The starting design was a 72-residue minibinder that lay against its target, a PaaI family thioesterase from Pseudomonadota, using its second and third helices. All the structures and binding effects here are model predictions, and none should be taken as an experimental finding.

The target: MLALPEGYVPFHRSGPFLDLVGPLYERLDGDSLLLGLRVEDRHCNRRGFVHGGLLVTLADLVLGYNLVRRGGNGGGITVNLSTDFAGSARPGDWLEARADVQKASGSVAFANCYICVGERRIVRASGIFHIPAPRS

The starting binder: GYEALWRALRKIAASGSDEELEENVLEFIKVAQSTDLGDDEQWMVNQIDDKFIKYRHSSDPDERAKLAAEMV

Structure prediction before any mutation:
Amino acid sequence: MLALPEGYVPFHRSGPFLDLVGPLYERLDGDSLLLGLRVEDRHCNRRGFVHGGLLVTLADLVLGYNLVRRGGNGGGITVNLSTDFAGSARPGDWLEARADVQKASGSVAFANCYICVGERRIVRASGIFHIPAPRS
Amino acid sequence: GYEALWRALRKIAASGSDEELEENVLEFIKVAQSTDLGDDEQWMVNQIDDKFIKYRHSSDPDERAKLAAEMV
């Protein structure tokens, strides 16, 4: 029943795990596909704060989908995903994840994302990806 | 095989309205997600996926028409 922030529509991808975590939402800002999620009680630990694993999941999703979009032919293979938890979120908070995909250097790509609640950055994450050579 | 995938793709081409196009593309993506795709088919799906994202988030009628045509 809560209104979505401006520009968000349901995420165009689905699947059993996404359905379990979701509902997920998307917004496009320039070339960046942002992912949004309203925190609910079921996303939280026993202290009522969003679970760190949920935040890692959102980071993984936003990095992966933006890498595929920027990579052209396909996505990369995750080599490393590092997450720094700088803050927390509670039921009712809107999480917004934004990725910044660095230009690939040969067979390696680097990408970073932030997850925010409003102006407050609660997660910084980074990924290193292997980009397989195109076949043929 | 790819029968369900090709059927879903043909529905995109036959769409008669923006609402029908969006519904058909969402179904195509869902079918693609459950299909064991080869490299060429995965590339095609990724192209349609990206154009769809741009289409659904655009308010420019000319850009929307161009993107819709490119998904066919």
């Amino acid at each position: 029943m809560l209104a979505l922030p401006e520009g968000y529509v349901p995420f165009h991808r689905s699947g059993p795990f996404l359905d379990l975590v979701g509902p997920l939402y998307e917004r496009l800002d320039g070339d960046s596909l942002l992912l949004g999620l309203r925190v609910e009680d079921r996303h939280c630990n026993r202290r009522g704060f969003v679970h760190g694993g949920l935040l890692v999941t959102l980071a993984d999703l936003v990095l992966g989908y933006n890498l595929v979009r920027r990579g052209g032919n396909g996505g990369g293979i995750t080599v490393n995903l590092s997450t720094d938890f700088a803050g927390s979120a509670r039921p009712g908070d809107w999480l917004e994840a934004r990725a910044d995909v660095q230009k690939a250097s040969g067979s390696v790509a680097f990408a970073n994302c932030y997850i925010c609640v409003g102006e407050r950055r609660i997660v910084r994450a980074s990924g290193i990806f292997h980009i397989p050579a195109p076949r043929s | 095989g790819y029968e369900a995938l090709w059927r879903a793709l043909r529905k995109i081409a036959a769409s008669g309205s923006d609402e029908e196009l969006e519904e058909n593309v969402l179904e195509f993506i869902k079918v693609a997600q459950s299909t064991d795709l080869g490299d060429d088919e995965q590339w095609m799906v990724n192209q349609i996926d990206d154009k769809f994202i741009k289409y659904r988030h655009s308010s420019d009628p000319d850009e929307r028409a161009k993107l819709a045509a490119e998904m066919v």

From helix 2, the binder's Leu26 and Gln33 met a target loop carrying His12, Arg13 and Ser14. Helix 3 did the rest. Its Asp49, Phe52 and Ile53 gathered around target His12, while Arg56 and His57 reached target Glu26 on a strand. Binder Asp50 paired with target Arg69, and binder Trp43 rested on target Asn73. This was our first working design, and each mutant was built on, and compared with, the best design up to that point.

## Mutant 1: positions 29 and 54

The Ile29→Leu/Lys54→Ile mutant was predicted to leave the binder far less able to bind. Binder position 29 had grazed target His12 and Arg13, and now grazed only His12. Position 54 stayed at the fringe of target Leu28 and Arg69, and binder Asp49 stopped packing on His12. Such small shifts hardly explained so large a drop.

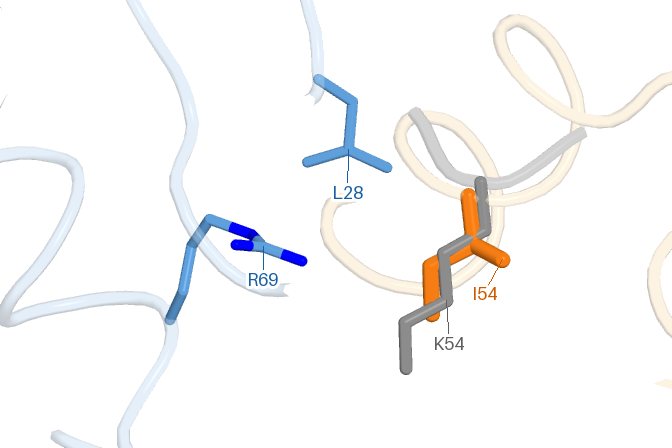
Lys54→Ile near target Leu28 and Arg69, with the old side chain gray, the new one orange and target residues blue, as in all the close-ups. In every panel, a dashed line is a polar contact in that particular model; the description keeps to bonds found in a majority of the models.

## Mutant 2: positions 43 and 57

What Trp43→Arg/His57→Phe did to modelled binding was leave it about as it was. Binder Arg43 lost the tryptophan's contact with target Asn73. Phe57 could not hydrogen-bond to target Glu26 as histidine had, but it still covered that strand and added target Val9. Binder Asp49 gained a hydrogen bond to target Tyr65, while binder Arg56 lost its packing on Glu26. Gains and losses may have cancelled, and we kept the starting design.

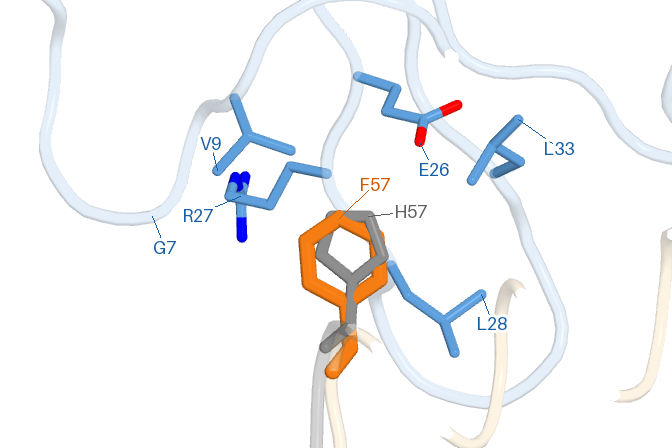
His57→Phe beside target Val9, Glu26, Arg27 and Leu28.

## Mutant 3: positions 29 and 50

The Ile29→Arg/Asp50→Glu mutant was a far worse predicted binder than the working design, and could not be placed reliably on the target. Glutamate kept the charge that had paired with target Arg69, though on a longer arm. Arginine brought a positive charge near target Arg13, so repulsion was one possible cause.

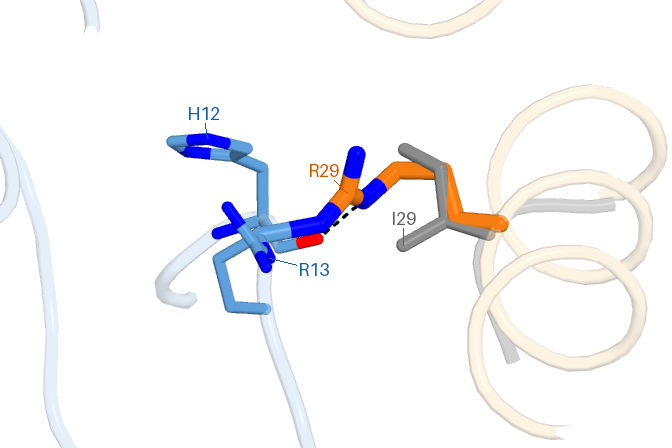
Ile29→Arg near target His12 and Arg13.

## Mutant 4: positions 49 and 53

Asp49→Gln/Ile53→Asn likely made a much poorer binder, again with no dependable pose. Binder Asp49 had hydrogen-bonded to target His12 and formed a salt bridge with Arg13, while Ile53 had packed on target His12, Leu28 and Leu33. Losing the charge or putting an amide on that greasy patch could each have been costly.

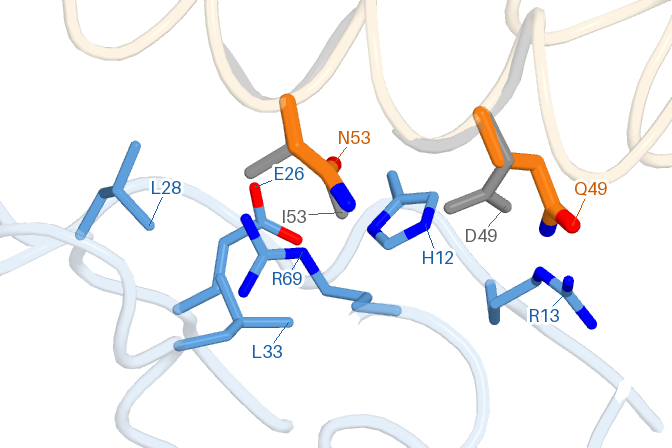
Asp49→Gln/Ile53→Asn laid onto the earlier design's pose, among target His12, Arg13, Leu28 and Leu33.

## Mutant 5: positions 33 and 50

With Gln33→Ile/Asp50→Asn in place, the target was predicted to be engaged less well. Binder Ile33 still packed on target Arg13 but lost the hydrogen bond to the Ser14 backbone. Asn50 traded the salt bridge to target Arg69 for packing and a backbone hydrogen bond. Binder Trp43 also left target Asn73, and new contacts to target Tyr65, Gly72 and Gly74 apparently did not compensate.

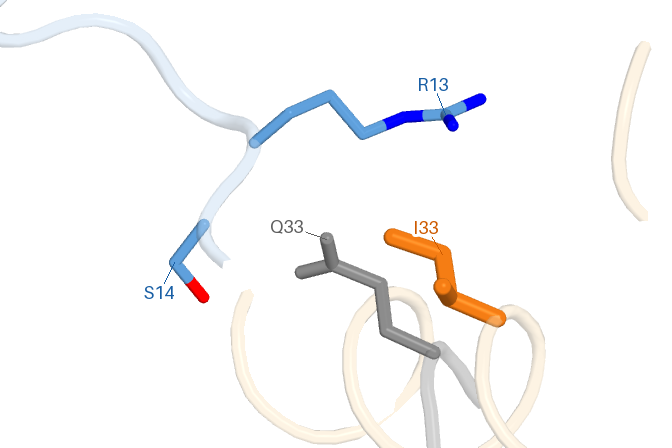
Gln33→Ile beside target Arg13 and Ser14.

## Mutant 6: positions 29 and 52

The Ile29→Val/Phe52→Trp mutant was expected to bind far more weakly, and its placement was uncertain. Both binder positions had bordered target His12, with Phe52 packed against it. A larger ring may have crowded the histidine, or the shorter valine may have left a gap in the binder.

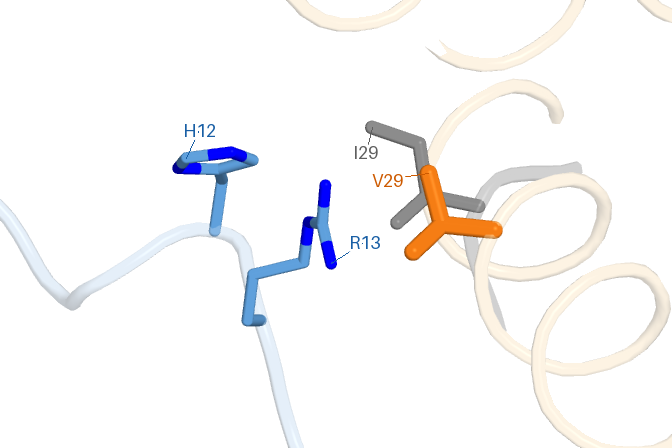
Ile29→Val near target His12 and Arg13.

## Mutant 7: positions 33 and 43

Gln33→Phe/Trp43→Arg was predicted to leave the binder less able to hold the target. Binder Phe33 lay on target Arg13 but had no polar group for the Ser14 backbone. Arg43 merely brushed target Gly72, and binder Asp49 lost its packing on target His12. Since Arg43 had been tolerated in mutant 2, suspicion fell on position 33.

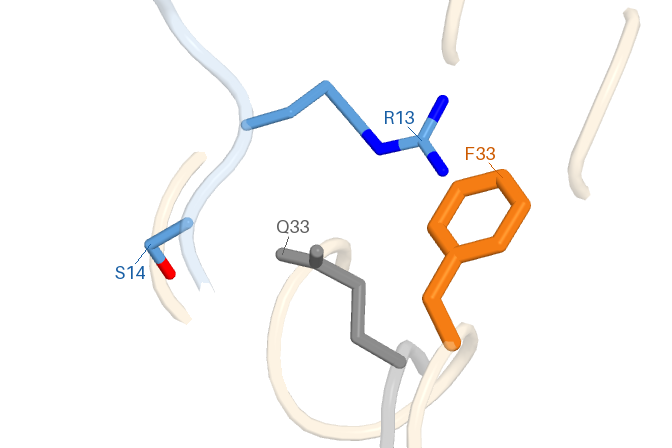
Gln33→Phe beside target Arg13 and Ser14.

## Mutant 8: positions 33 and 43

The computed effect of Gln33→Leu/Trp43→Tyr was to weaken binding. Binder Tyr43 only skimmed target Gly72 and Asn73. The binder's new Leu33, like isoleucine and phenylalanine before it, kept the packing on target Arg13 and lost the bond to Ser14. That shared loss suggested that the glutamine's amide mattered.

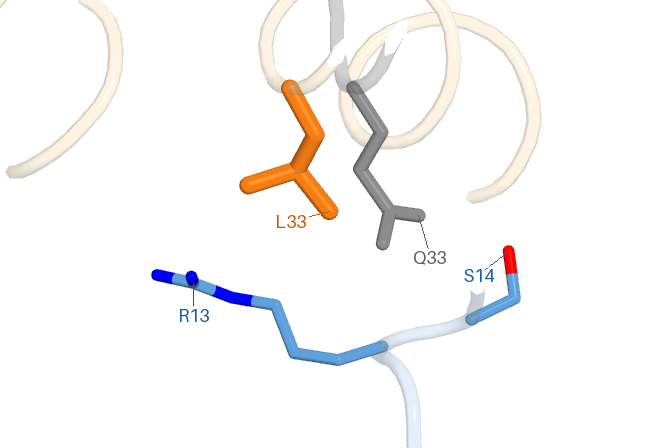
Gln33→Leu beside target Arg13 and Ser14.

## Mutant 9: positions 43 and 53

The Trp43→Arg/Ile53→Val mutant was a better predicted binder than the working design. Binder Arg43 made no lasting contact with the target. The smaller Val53 kept target His12 and Leu28 but let go of Leu33, and binder Asp49 gained packing and a hydrogen bond with target Tyr65. Perhaps less bulk let helix 3 settle more comfortably, although that Tyr65 bond had also appeared in mutants that did not improve. We carried both replacements forward.

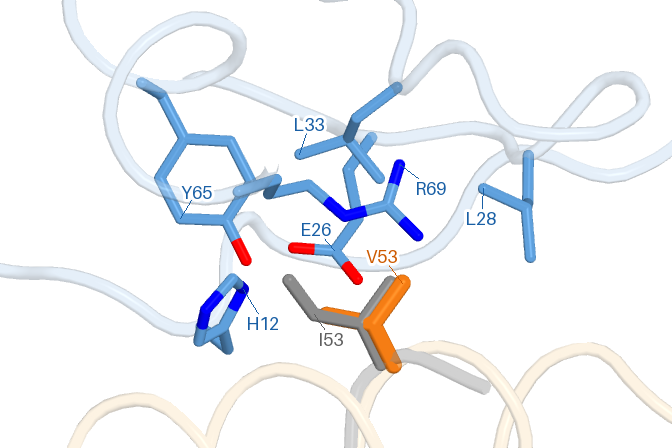
Ile53→Val among target His12, Leu28, Leu33 and Tyr65.

## Mutant 10: positions 40 and 53

Asp40→Ile/Val53→Ile likely gave a far poorer binder than the new working design. The restored Ile53 touched more of the target, adding Leu33, Tyr65 and Arg69, so more contact did not mean a better prediction. Binder position 40 had no stable contact in either form, but replacing a charge with a greasy group could have affected the binder itself.

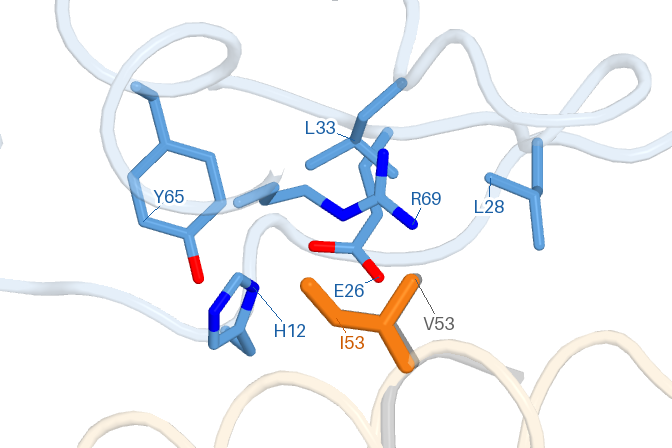
Val53→Ile among target His12, Leu28, Leu33, Tyr65 and Arg69.

## Mutant 11: positions 43 and 56

With Arg43→Phe/Arg56→Lys in place, modelled engagement was far worse. Binder Phe43 just grazed target Gly72. Lys56 preserved the salt bridge to target Glu26 and the hydrogen bond to the Pro10 backbone, yet lost the arginine's packing on Val9 and Glu26. Arginine's broad, flat end may have offered something that charge alone could not.

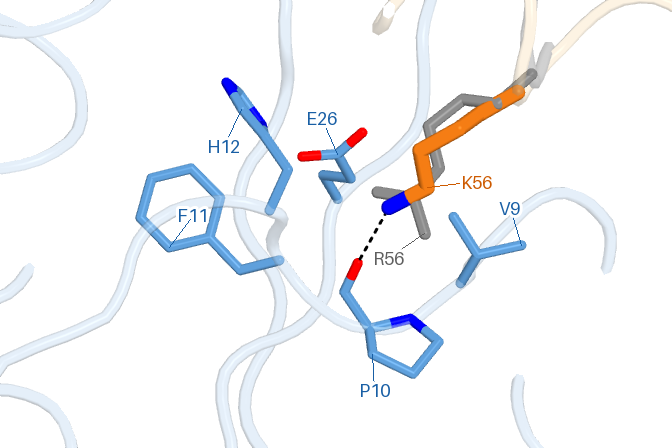
Arg56→Lys beside target Val9, Pro10 and Glu26.

## Mutant 12: positions 29 and 39

The Ile29→Asn/Asp39→Trp mutant was expected to show far weaker binding. Binder Asp39 had packed on target Arg135 and bonded to its backbone. Trp39 instead spread over target Asn73, Gly74, Ala133 and Pro134 and bonded to the Pro132 backbone. Meanwhile, binder Asn29 only brushed target His12, and binder Arg56 slipped off target Val9. The broader contact at this edge evidently did not offset the losses.

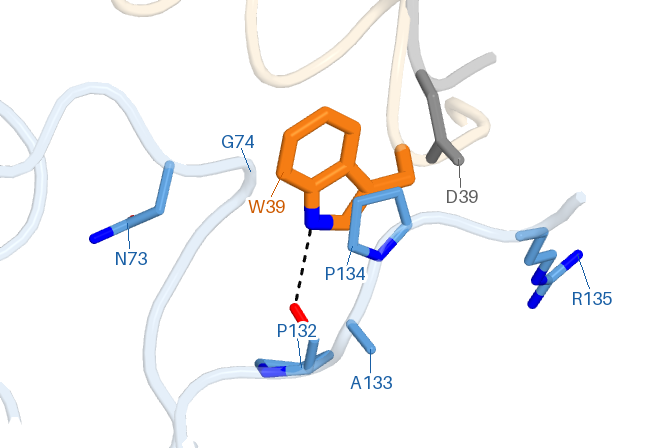
Asp39→Trp near target Asn73, Gly74 and Pro132 through Arg135.

## Mutant 13: positions 29 and 46

Ile29→Gln/Asn46→Leu was predicted to leave the binder much less able to bind. Binder Leu46 extended the asparagine's contact with target Val68 to Gly72 and Asn73, and binder Asp36 paired with target Arg135. However, the binder lost packing from Gln33 to target Arg13 and from Asp49 to target Tyr65. Gln29 touched target His12 only lightly, much as isoleucine had, so Ile29 may have mattered mainly for supporting the binder's helices.

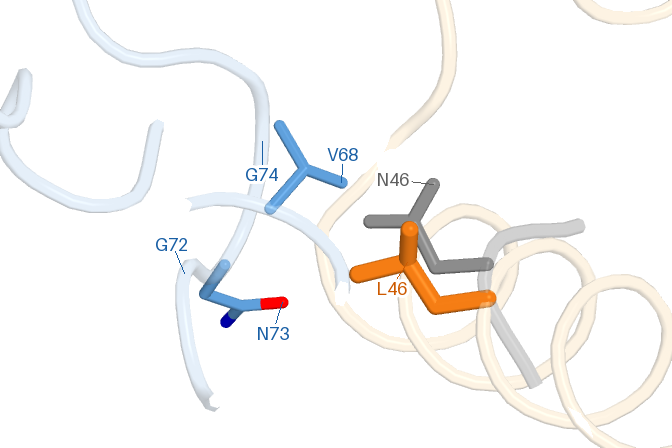
Asn46→Leu beside target Val68, Gly72 and Asn73.

## Mutant 14: positions 56 and 57

What Arg56→Phe/His57→Phe did to predicted binding was weaken it sharply, leaving no trustworthy pose. Together, these replacements removed both of the binder's polar partners for target Glu26. Phe57 had been tolerated in mutant 2, which made the loss of Arg56 the likelier cause.

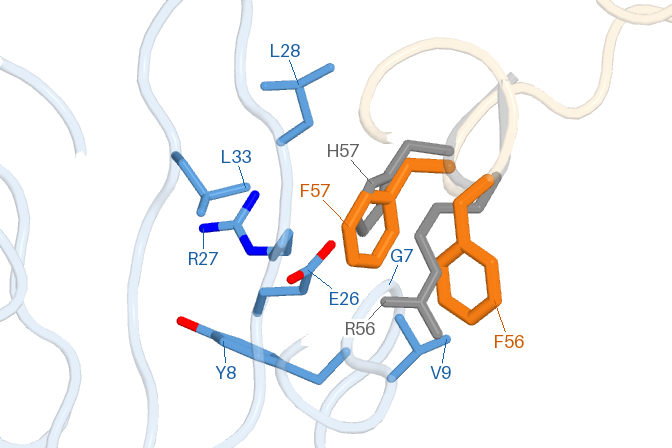
Arg56→Phe/His57→Phe laid onto the earlier design's pose, near target Val9, Glu26, Arg27 and Leu28.

## Mutant 15: positions 42 and 56

The Gln42→Glu/Arg56→Gln mutant was computed to be a far worse binder than the working design. Binder Glu42 packed on target Gly74, which glutamine had only skimmed. The shorter, neutral Gln56 kept none of the arginine's contacts with target Val9, Pro10 or Glu26, and this probably outweighed that small gain.

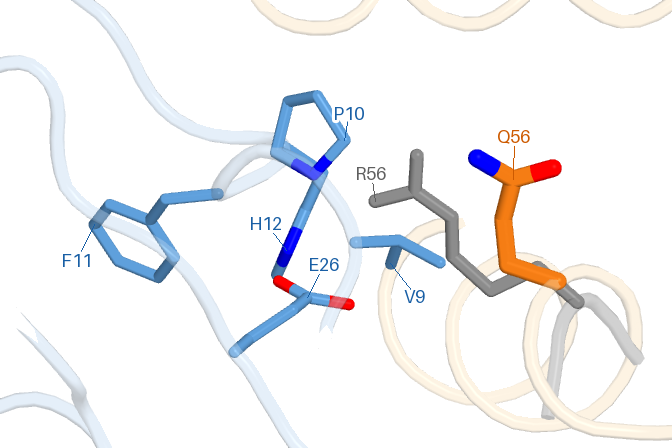
Arg56→Gln near target Val9, Pro10 and Glu26.

## Mutant 16: positions 47 and 50

Gln47→Lys/Asp50→Trp likely made a better binder than the working design. Binder position 47 had no sustained target contact before or after. Trp50 gave up the salt bridge to target Arg69 and packed across target Leu28, Asp31, Tyr65 and Arg70, while binder Asp39 lost its bond to the target Arg135 backbone. Covering that surface with a large ring plausibly repaid the lost ion pair, although Lys47 may also have contributed. Both replacements joined the working design.

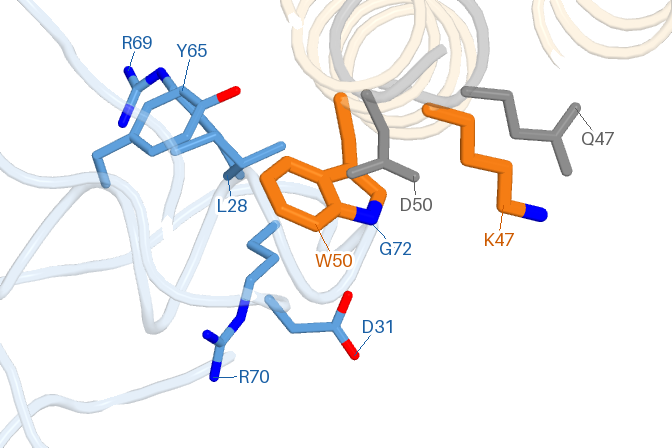
Gln47→Lys/Asp50→Trp near target Leu28, Asp31, Tyr65, Arg69 and Arg70.

## Mutant 17: positions 26 and 56

With Leu26→Glu/Arg56→Glu in place, predicted engagement was far worse, and no convincing pose emerged. Binder Leu26 had packed on target His12, and binder Arg56 had paired with target Glu26. One replacement removed a hydrophobic contact, and the other presumably turned attraction into repulsion.

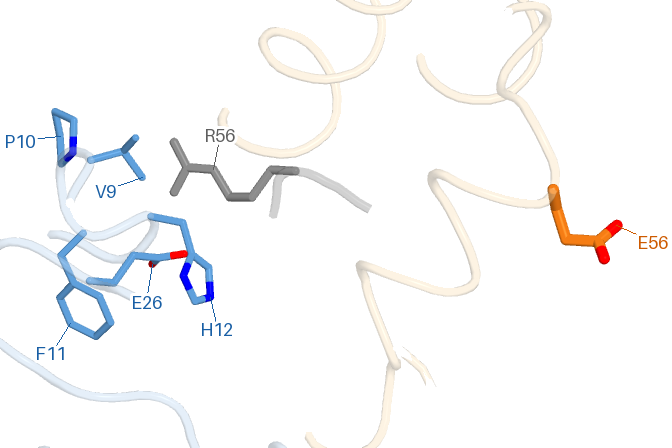
Arg56→Glu laid onto the earlier design's pose, near target Val9, Pro10 and Glu26.

## What this target wanted

The best design overall was mutant 16, carrying Trp43→Arg/Gln47→Lys/Asp50→Trp/Ile53→Val. It was predicted to bind far better than the start, with a confidently modelled interface.

Its sequence: GYEALWRALRKIAASGSDEELEENVLEFIKVAQSTDLGDDEQRMVNKIDWKFVKYRHSSDPDERAKLAAEMV

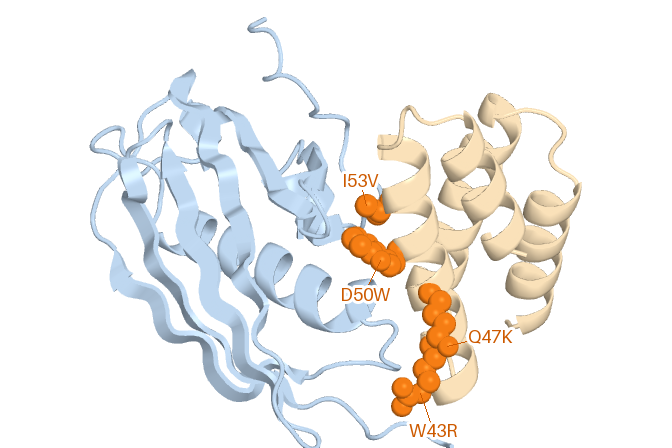
The final complex, with the target pale blue, the binder pale orange and the side chains that differ from the start as orange spheres.

Because replacements always came in pairs, the lessons for single positions remained inferences. The predictions favored surrounding target His12 with the binder's hydrophobic Leu26, Phe52 and a compact Val53. They favored an acidic Asp49 linking target His12, Arg13 and Tyr65, and the amide of Gln33 for the target's Ser14 backbone. At binder position 56 they favored arginine, holding target Glu26 and Pro10, with a ring beside it at 57. At position 50 they favored a large aromatic over target Leu28 and Tyr65. Binder Asp39, Gln42 and Asn46 lined the edge, while positions 43 and 47 could carry positive charges without steady contact.

The predictions argued against hydrophobic residues at binder position 33, against replacing Arg56 even with lysine, and against disturbing Ile29, however little it touched the target. Extra contact at the edge did not rescue mutants that also altered Ile29 or Arg56.